Student: A tyrosine lies on one of the target's strands, near two phenylalanines. How does a binder cover that patch and its surroundings?

The target is a nonstructural protein from Microviridae sp.: MQKSVYAVYDCKAQIFGNPFFALNDGVALRDFSTAATDPASTISQHPVDFSLFKIGMYDDFKGQLMPLEANINLGLASQFTQGELNVS

The starting 85-residue minibinder is: SRRERKQLIQVLRAMIEVIEKKKKEGDAIDGNRNLLKLNIATIKVLKKEAEEEGTEEAEEDVEELEELLEEYEELLEEYEELAAQ

Modelled complex:
Amino acid sequence: MQKSVYAVYDCKAQIFGNPFFALNDGVALRDFSTAATDPASTISQHPVDFSLFKIGMYDDFKGQLMPLEANINLGLASQFTQGELNVS
Amino acid sequence: SRRERKQLIQVLRAMIEVIEKKKKEGDAIDGNRNLLKLNIATIKVLKKEAEEEGTEEAEEDVEELEELLEEYEELLEEYEELAAQ
């Protein structure tokens, strides 16, 4: 099975955080959105500074990490703090 | 999928306002300059994928991505000027 690999970019520090896996973009975005609204999270404290990027794929059968042609910006944390989110 | 592409286009378009505001405030100029470069790379990948898809709907997305790319490149130019000062 392939899993997607994500990392959060901090534009103040100019670095990507530790990579993490999610089943798909929807799950990664939900988790990022939760962090953006969680007052214990650094992301929620500075939501204009953090963007969620998709950075690769991981094949858990072969143990292979596969880079994307380019990192894909999936959203800025402040986009999830401005209005209601429809979550199930 | 095309639905996912349209969502990303909207996300990238909405980011322009945030990044412009940070320019005016002088906030994180170097980091947002790099973010603009990363977003331009995202737009170029989405455009390439839409061009390869070749449907009428994808051609609408190509046109939208070309406009978005132009806007992002202009904003990057403004950031480059600030960084040079």

Tutor: The structures are modeled, so every effect on binding is a prediction. The binder's second helix covers target Tyr9, Phe16 and Phe53, while its first runs along target Leu74 to Gln79. All mutations are in the binder.

Student: Predict the outcome of arginine in place of Asp30, valine in place of Leu38, leucine in place of Ala41 and alanine in place of Thr42.

Tutor: Complex formation is predicted to be strongly disfavoured, with no reliable pose. Leu38 covers the aromatic patch and Thr42 hydrogen-bonds to the backbone of target Asn71 and Asn73. Shortening both plausibly removes that support.

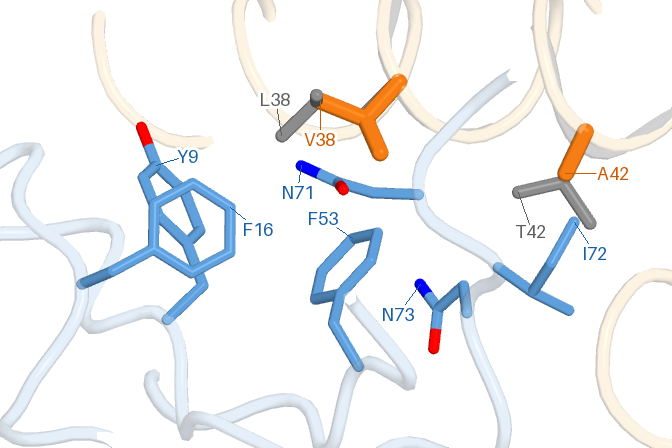
Valine in place of Leu38 and alanine in place of Thr42, overlaid on the earlier pose near target Tyr9, Phe53 and Asn73, with old side chains gray, new ones orange and target residues blue. Each close-up shows one of several predicted models, with close polar atoms joined by dashes; the text counts only contacts that most of the models share.

Student: Does arginine in place of Met15, with glycine in place of Asp30, leave binding unchanged?

Tutor: No, predicted binding drops sharply, and the placement is uncertain. Met15 rests on target Asn73, Gly75 and Leu76, where a charge may fit poorly. Glycine could also loosen the second helix.

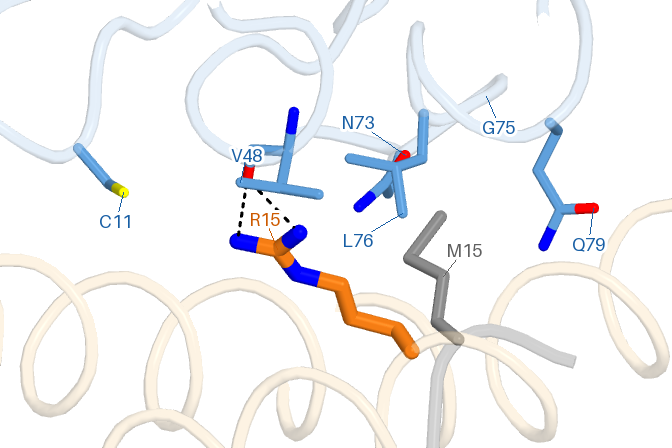
Arginine in place of Met15, near target Asn73, Gly75 and Leu76.

Student: What verdict would you give aspartate in place of Ala28 and leucine in place of Thr42?

Tutor: Very unfavourable; the model finds no convincing complex. Ala28 touches target Lys12, but the likelier cost is that leucine lacks threonine's hydrogen-bonding hydroxyl.

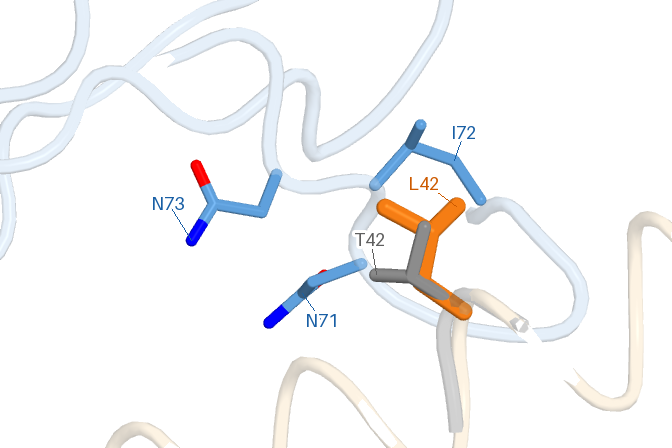
Leucine in place of Thr42, overlaid on the earlier pose near target Asn71, Ile72 and Asn73.

Student: What about glutamate in place of Ala14, serine in place of Asn32, methionine in place of Leu38 and arginine in place of Lys48?

Tutor: Complex formation is predicted to be favoured, making this the current lead. Glu14 adds a hydrogen bond to target Gln79, flexible Met38 still covers the aromatics, and Arg48 keeps the salt bridge to target Glu69. Some contacts elsewhere lapse, and no single mutation can take the credit.

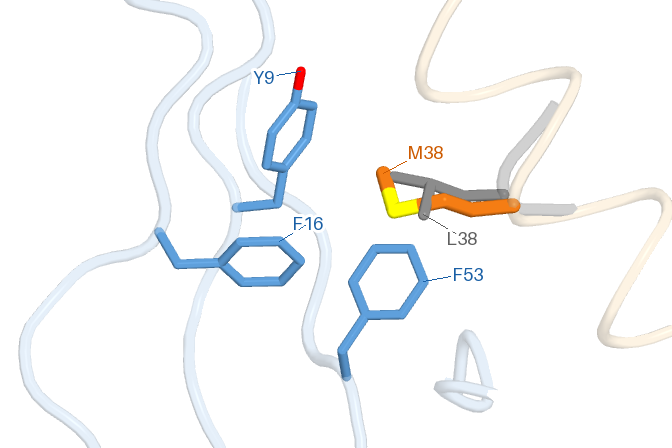
Methionine in place of Leu38, near target Tyr9, Phe16 and Phe53.

Student: Is binding unchanged with phenylalanine in place of Lys22, alanine in place of Leu35, histidine in place of Ala41 and methionine in place of Arg48?

Tutor: No, it is predicted to fall steeply, without a dependable pose. The charges pairing with target Asp49 and Glu69 disappear, as does the leucine against target Phe53.

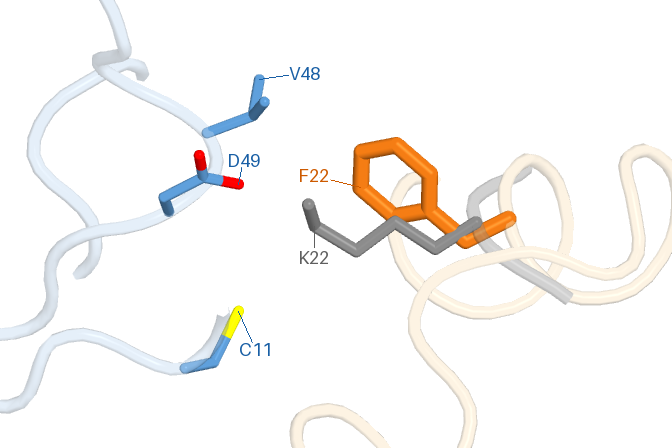
Phenylalanine in place of Lys22, overlaid on the earlier pose near target Val48 and Asp49.

Student: Your verdict on arginine in place of Gln7 and glutamine in place of Asp30?

Tutor: Favourable; predicted binding goes up, and this becomes the current lead. Gln7 has no lasting contact, whereas the longer arginine reaches target Leu29 and hydrogen-bonds to the backbone of target Leu74. That probably helps, since position 30 only grazes target Gln14 either way.

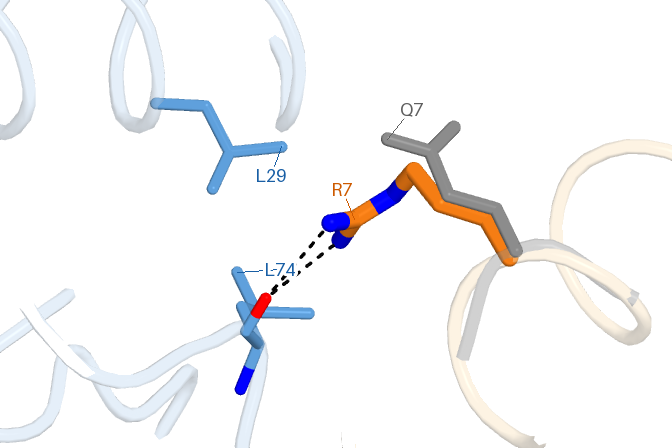
Arginine in place of Gln7, near target Leu29 and Leu74.

Student: Predict the effect of serine in place of Asp27 and lysine in place of Leu35.

Tutor: Complex formation is predicted to be heavily disfavoured, with no trustworthy pose. Serine cannot keep the salt bridge to target Lys12, and lysine puts a charge where leucine meets target Tyr9 and Phe53.

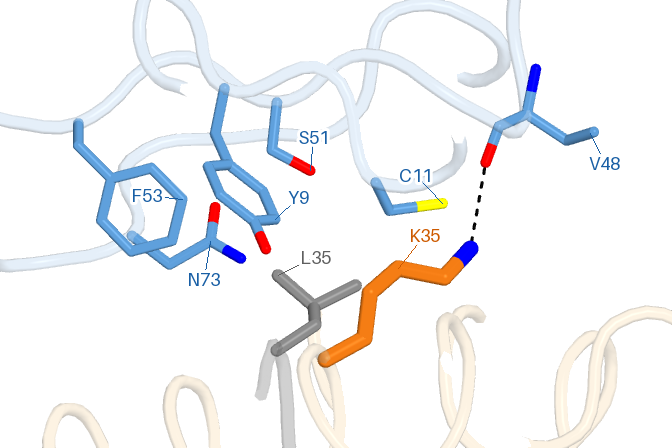
Lysine in place of Leu35, near target Tyr9 and Phe53.

Student: Does lysine in place of Gly31, with histidine in place of Arg48, leave binding as it is?

Tutor: No, modeled binding goes far down. Histidine loses target Glu69. Lys31 presses against target Lys12 and Gln14, and binder Asp27 loses its bridge to that lysine, suggesting crowding or repulsion where glycine leaves room.

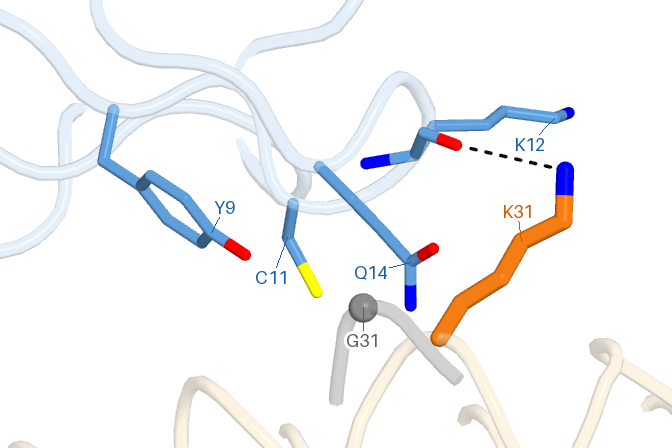
Lysine in place of Gly31, near target Lys12 and Gln14.

Student: How would you judge leucine in place of Ala28 and glutamine in place of Asn34?

Tutor: Unfavourable; expected binding goes down. Gln34 touches target Tyr9 without asparagine's hydrogen bond. Leu28 still meets target Cys11 and Lys12, but its bulk may shift the loop, as binder Lys22 and Asp27 both lose their salt bridges.

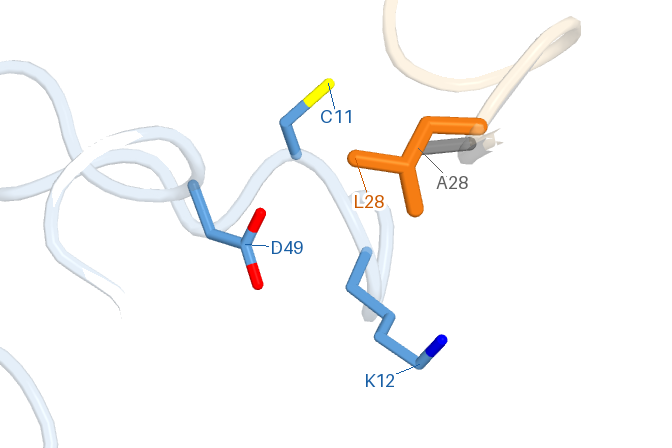
Leucine in place of Ala28, near target Cys11, Lys12 and Asp49.

Student: What follows from serine in place of Met15 and glutamine in place of Thr42?

Tutor: Complex formation is predicted to be favoured, and this is now the current lead. Gln42 lies against target Ile72 and Asn73, keeping the bond to the latter's backbone. Small Ser15 gives up most of methionine's contact, perhaps letting the first helix resettle: binder Leu8 gains target Ile72, and binder Val11 trades target Gln79 for Asn73 and Leu74. Binder Arg7 leaves target Leu29.

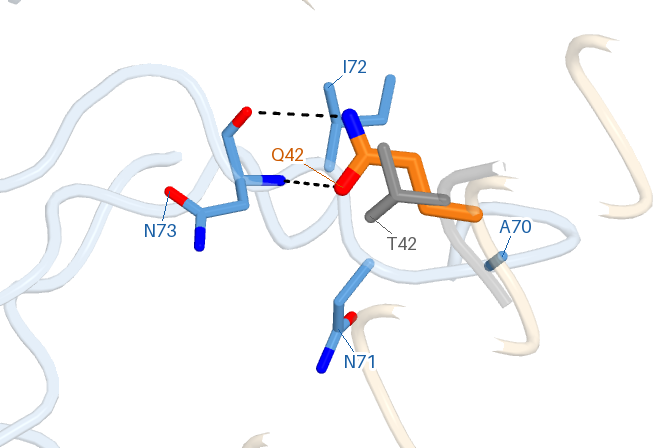
Glutamine in place of Thr42, near target Ile72 and Asn73.

Student: Does binding hold level with glutamine in place of Arg7, alanine in place of Glu14, aspartate in place of Gln30 and threonine in place of Gln42?

Tutor: No, predicted binding declines. These reversions restore threonine's bond to target Asn71 but remove those to target Leu74 and Gln79, which may outweigh it.

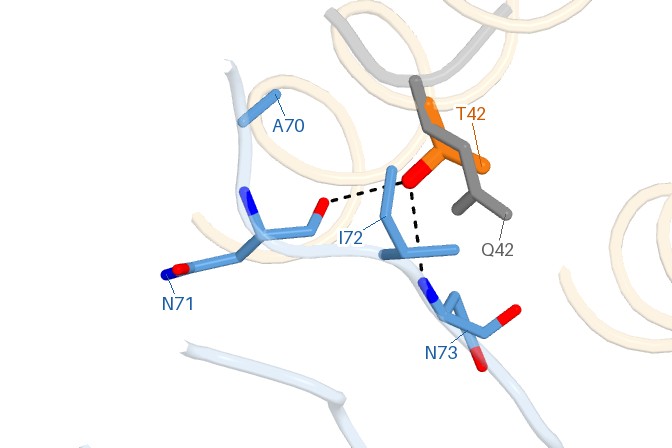
Threonine in place of Gln42, near target Asn71, Ile72 and Asn73.

Student: What is the verdict on tyrosine in place of Lys22 and phenylalanine in place of Ser32?

Tutor: Unfavourable; computed binding decreases. Tyr22 keeps contact with target Val48 but forfeits the salt bridge to target Asp49. Phe32 settles on target Cys11, apparently without compensating.

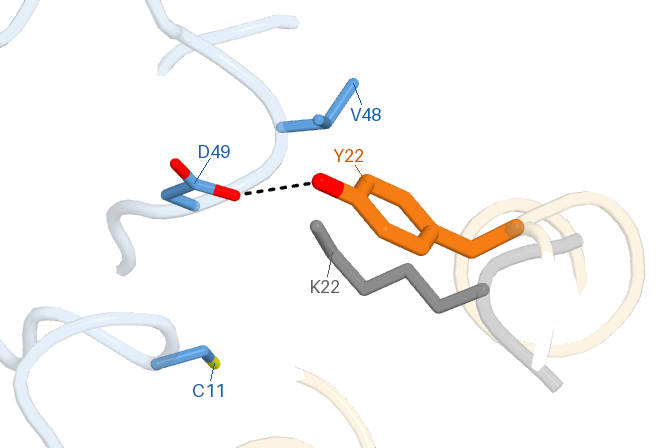
Tyrosine in place of Lys22, near target Cys11, Val48 and Asp49.

Student: Predict tyrosine in place of Lys22 alongside threonine in place of Ala41.

Tutor: Complex formation is predicted to be disfavoured. Here Tyr22 hydrogen-bonds to target Asp49, and Thr41 contacts target Ala70. Both tyrosine variants fall short, suggesting that this aspartate prefers a charged partner.

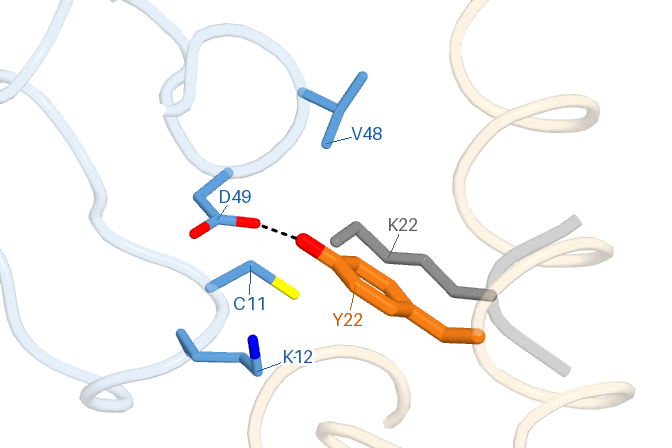
Tyrosine in place of Lys22, near target Cys11 and Asp49.

Student: Is binding unchanged by isoleucine in place of Ser15 and lysine in place of Leu35?

Tutor: No, predicted binding plunges, and no pose is credible. Isoleucine adds bulk near target Asn73 and Leu76, but the recurring suspect is lysine against the aromatics.

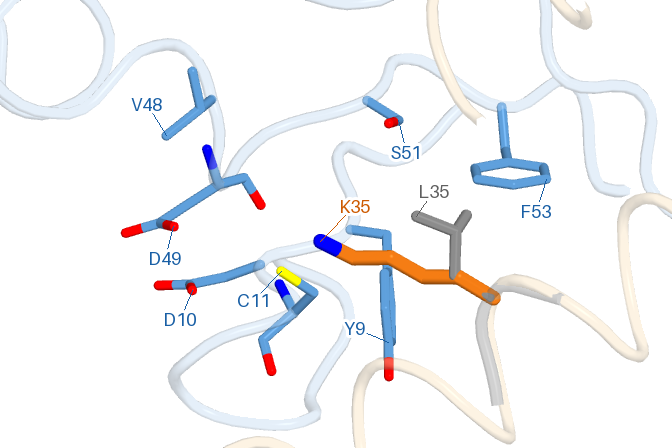
Lysine in place of Leu35, overlaid on the earlier pose near target Tyr9 and Phe53.

Student: Your verdict on histidine in place of Glu4, methionine in place of Arg7, threonine in place of Leu35 and serine in place of Gln42?

Tutor: Unfavourable; modeled binding weakens. Histidine removes a negative charge near target Asp25, but Met7 loses the bond to target Leu74. Thr35 and Ser42 seem too short, merely brushing target Phe53 and Ile72 respectively.

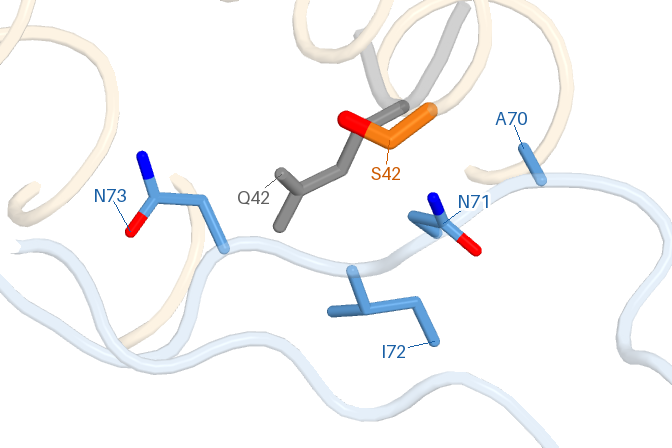
Serine in place of Gln42, near target Asn71, Ile72 and Asn73.

Student: What do you predict for aspartate in place of Glu4 and tryptophan in place of Arg48?

Tutor: Complex formation is predicted to be essentially unaffected, so the current lead stays. Neither new residue keeps a target contact. The bridge to target Glu69 may matter little, or easing repulsion from target Asp25 may offset its loss.

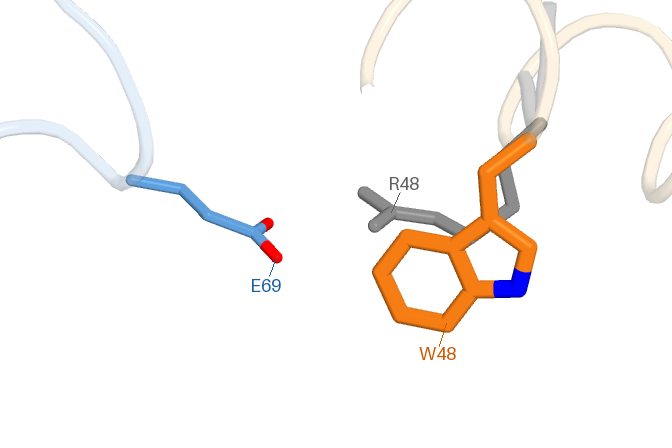
Tryptophan in place of Arg48, near target Glu69.

Student: Does binding stay the same with alanine in place of Glu14, glutamate in place of Gln30, phenylalanine in place of Met38 and aspartate in place of Asn39?

Tutor: Yes, about the same in the model, and these are not kept. Phe38 covers the same aromatics, and Asp39 retains the bond to target Asn73. Ala14 still touches target Gln79 without bonding, while Glu30 gains contact with target Gln14.

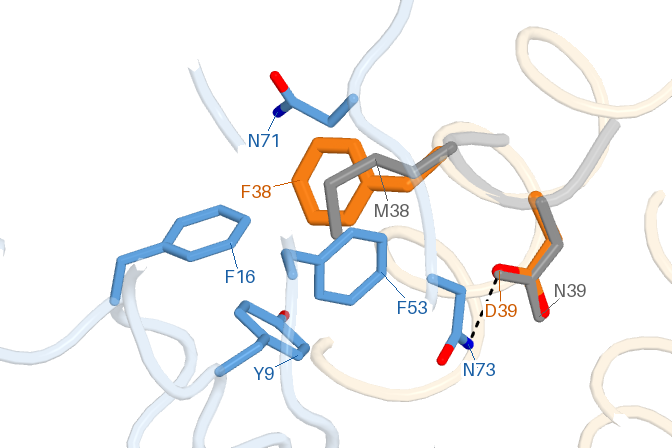
Phenylalanine in place of Met38 and aspartate in place of Asn39, near target Tyr9, Phe16, Phe53 and Asn73.

Student: Which design is best overall?

Tutor: The current lead, carrying Arg7, Glu14, Ser15, Gln30, Ser32, Met38, Gln42 and Arg48. It has a confidently modeled interface and is predicted to bind far better than the start.

Its sequence is: SRRERKRLIQVLRESIEVIEKKKKEGDAIQGSRNLLKMNIAQIKVLKREAEEEGTEEAEEDVEELEELLEEYEELLEEYEELAAQ

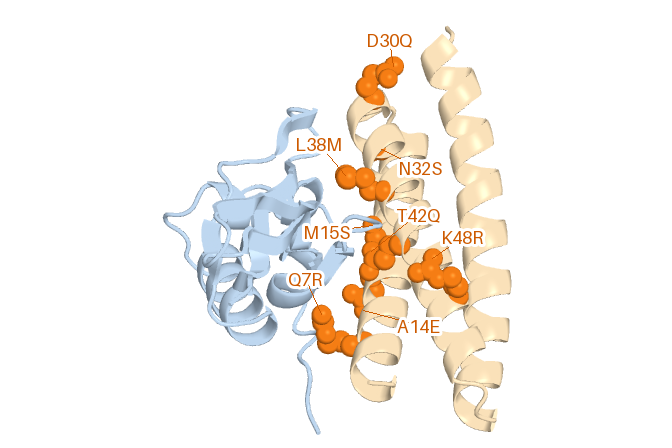
The final complex, with the target pale blue, the binder pale orange and side chains that differ from the start as orange spheres.

Student: So what does this target want?

Tutor: The predictions favor sizeable nonpolar side chains over target Tyr9, Phe16 and Phe53: leucine at binder position 35, and methionine or phenylalanine at 38. They favor hydrogen bonds to the target's Asn73 and Leu74 from binder Gln42, Asn39 and Arg7, with binder Leu8 and Val11 nestled alongside. Binder Lys22 and Asp27 supply opposite charges for target Asp49 and Lys12, while the bonds from binder Glu14 and Arg48 look more negotiable.

Small residues seem to suit binder positions 15, 28 and 31. Avoid charged or short side chains at 35, aromatics at 22, and nonpolar or very short ones at 42. Since every step combines mutations, each preference remains an inference.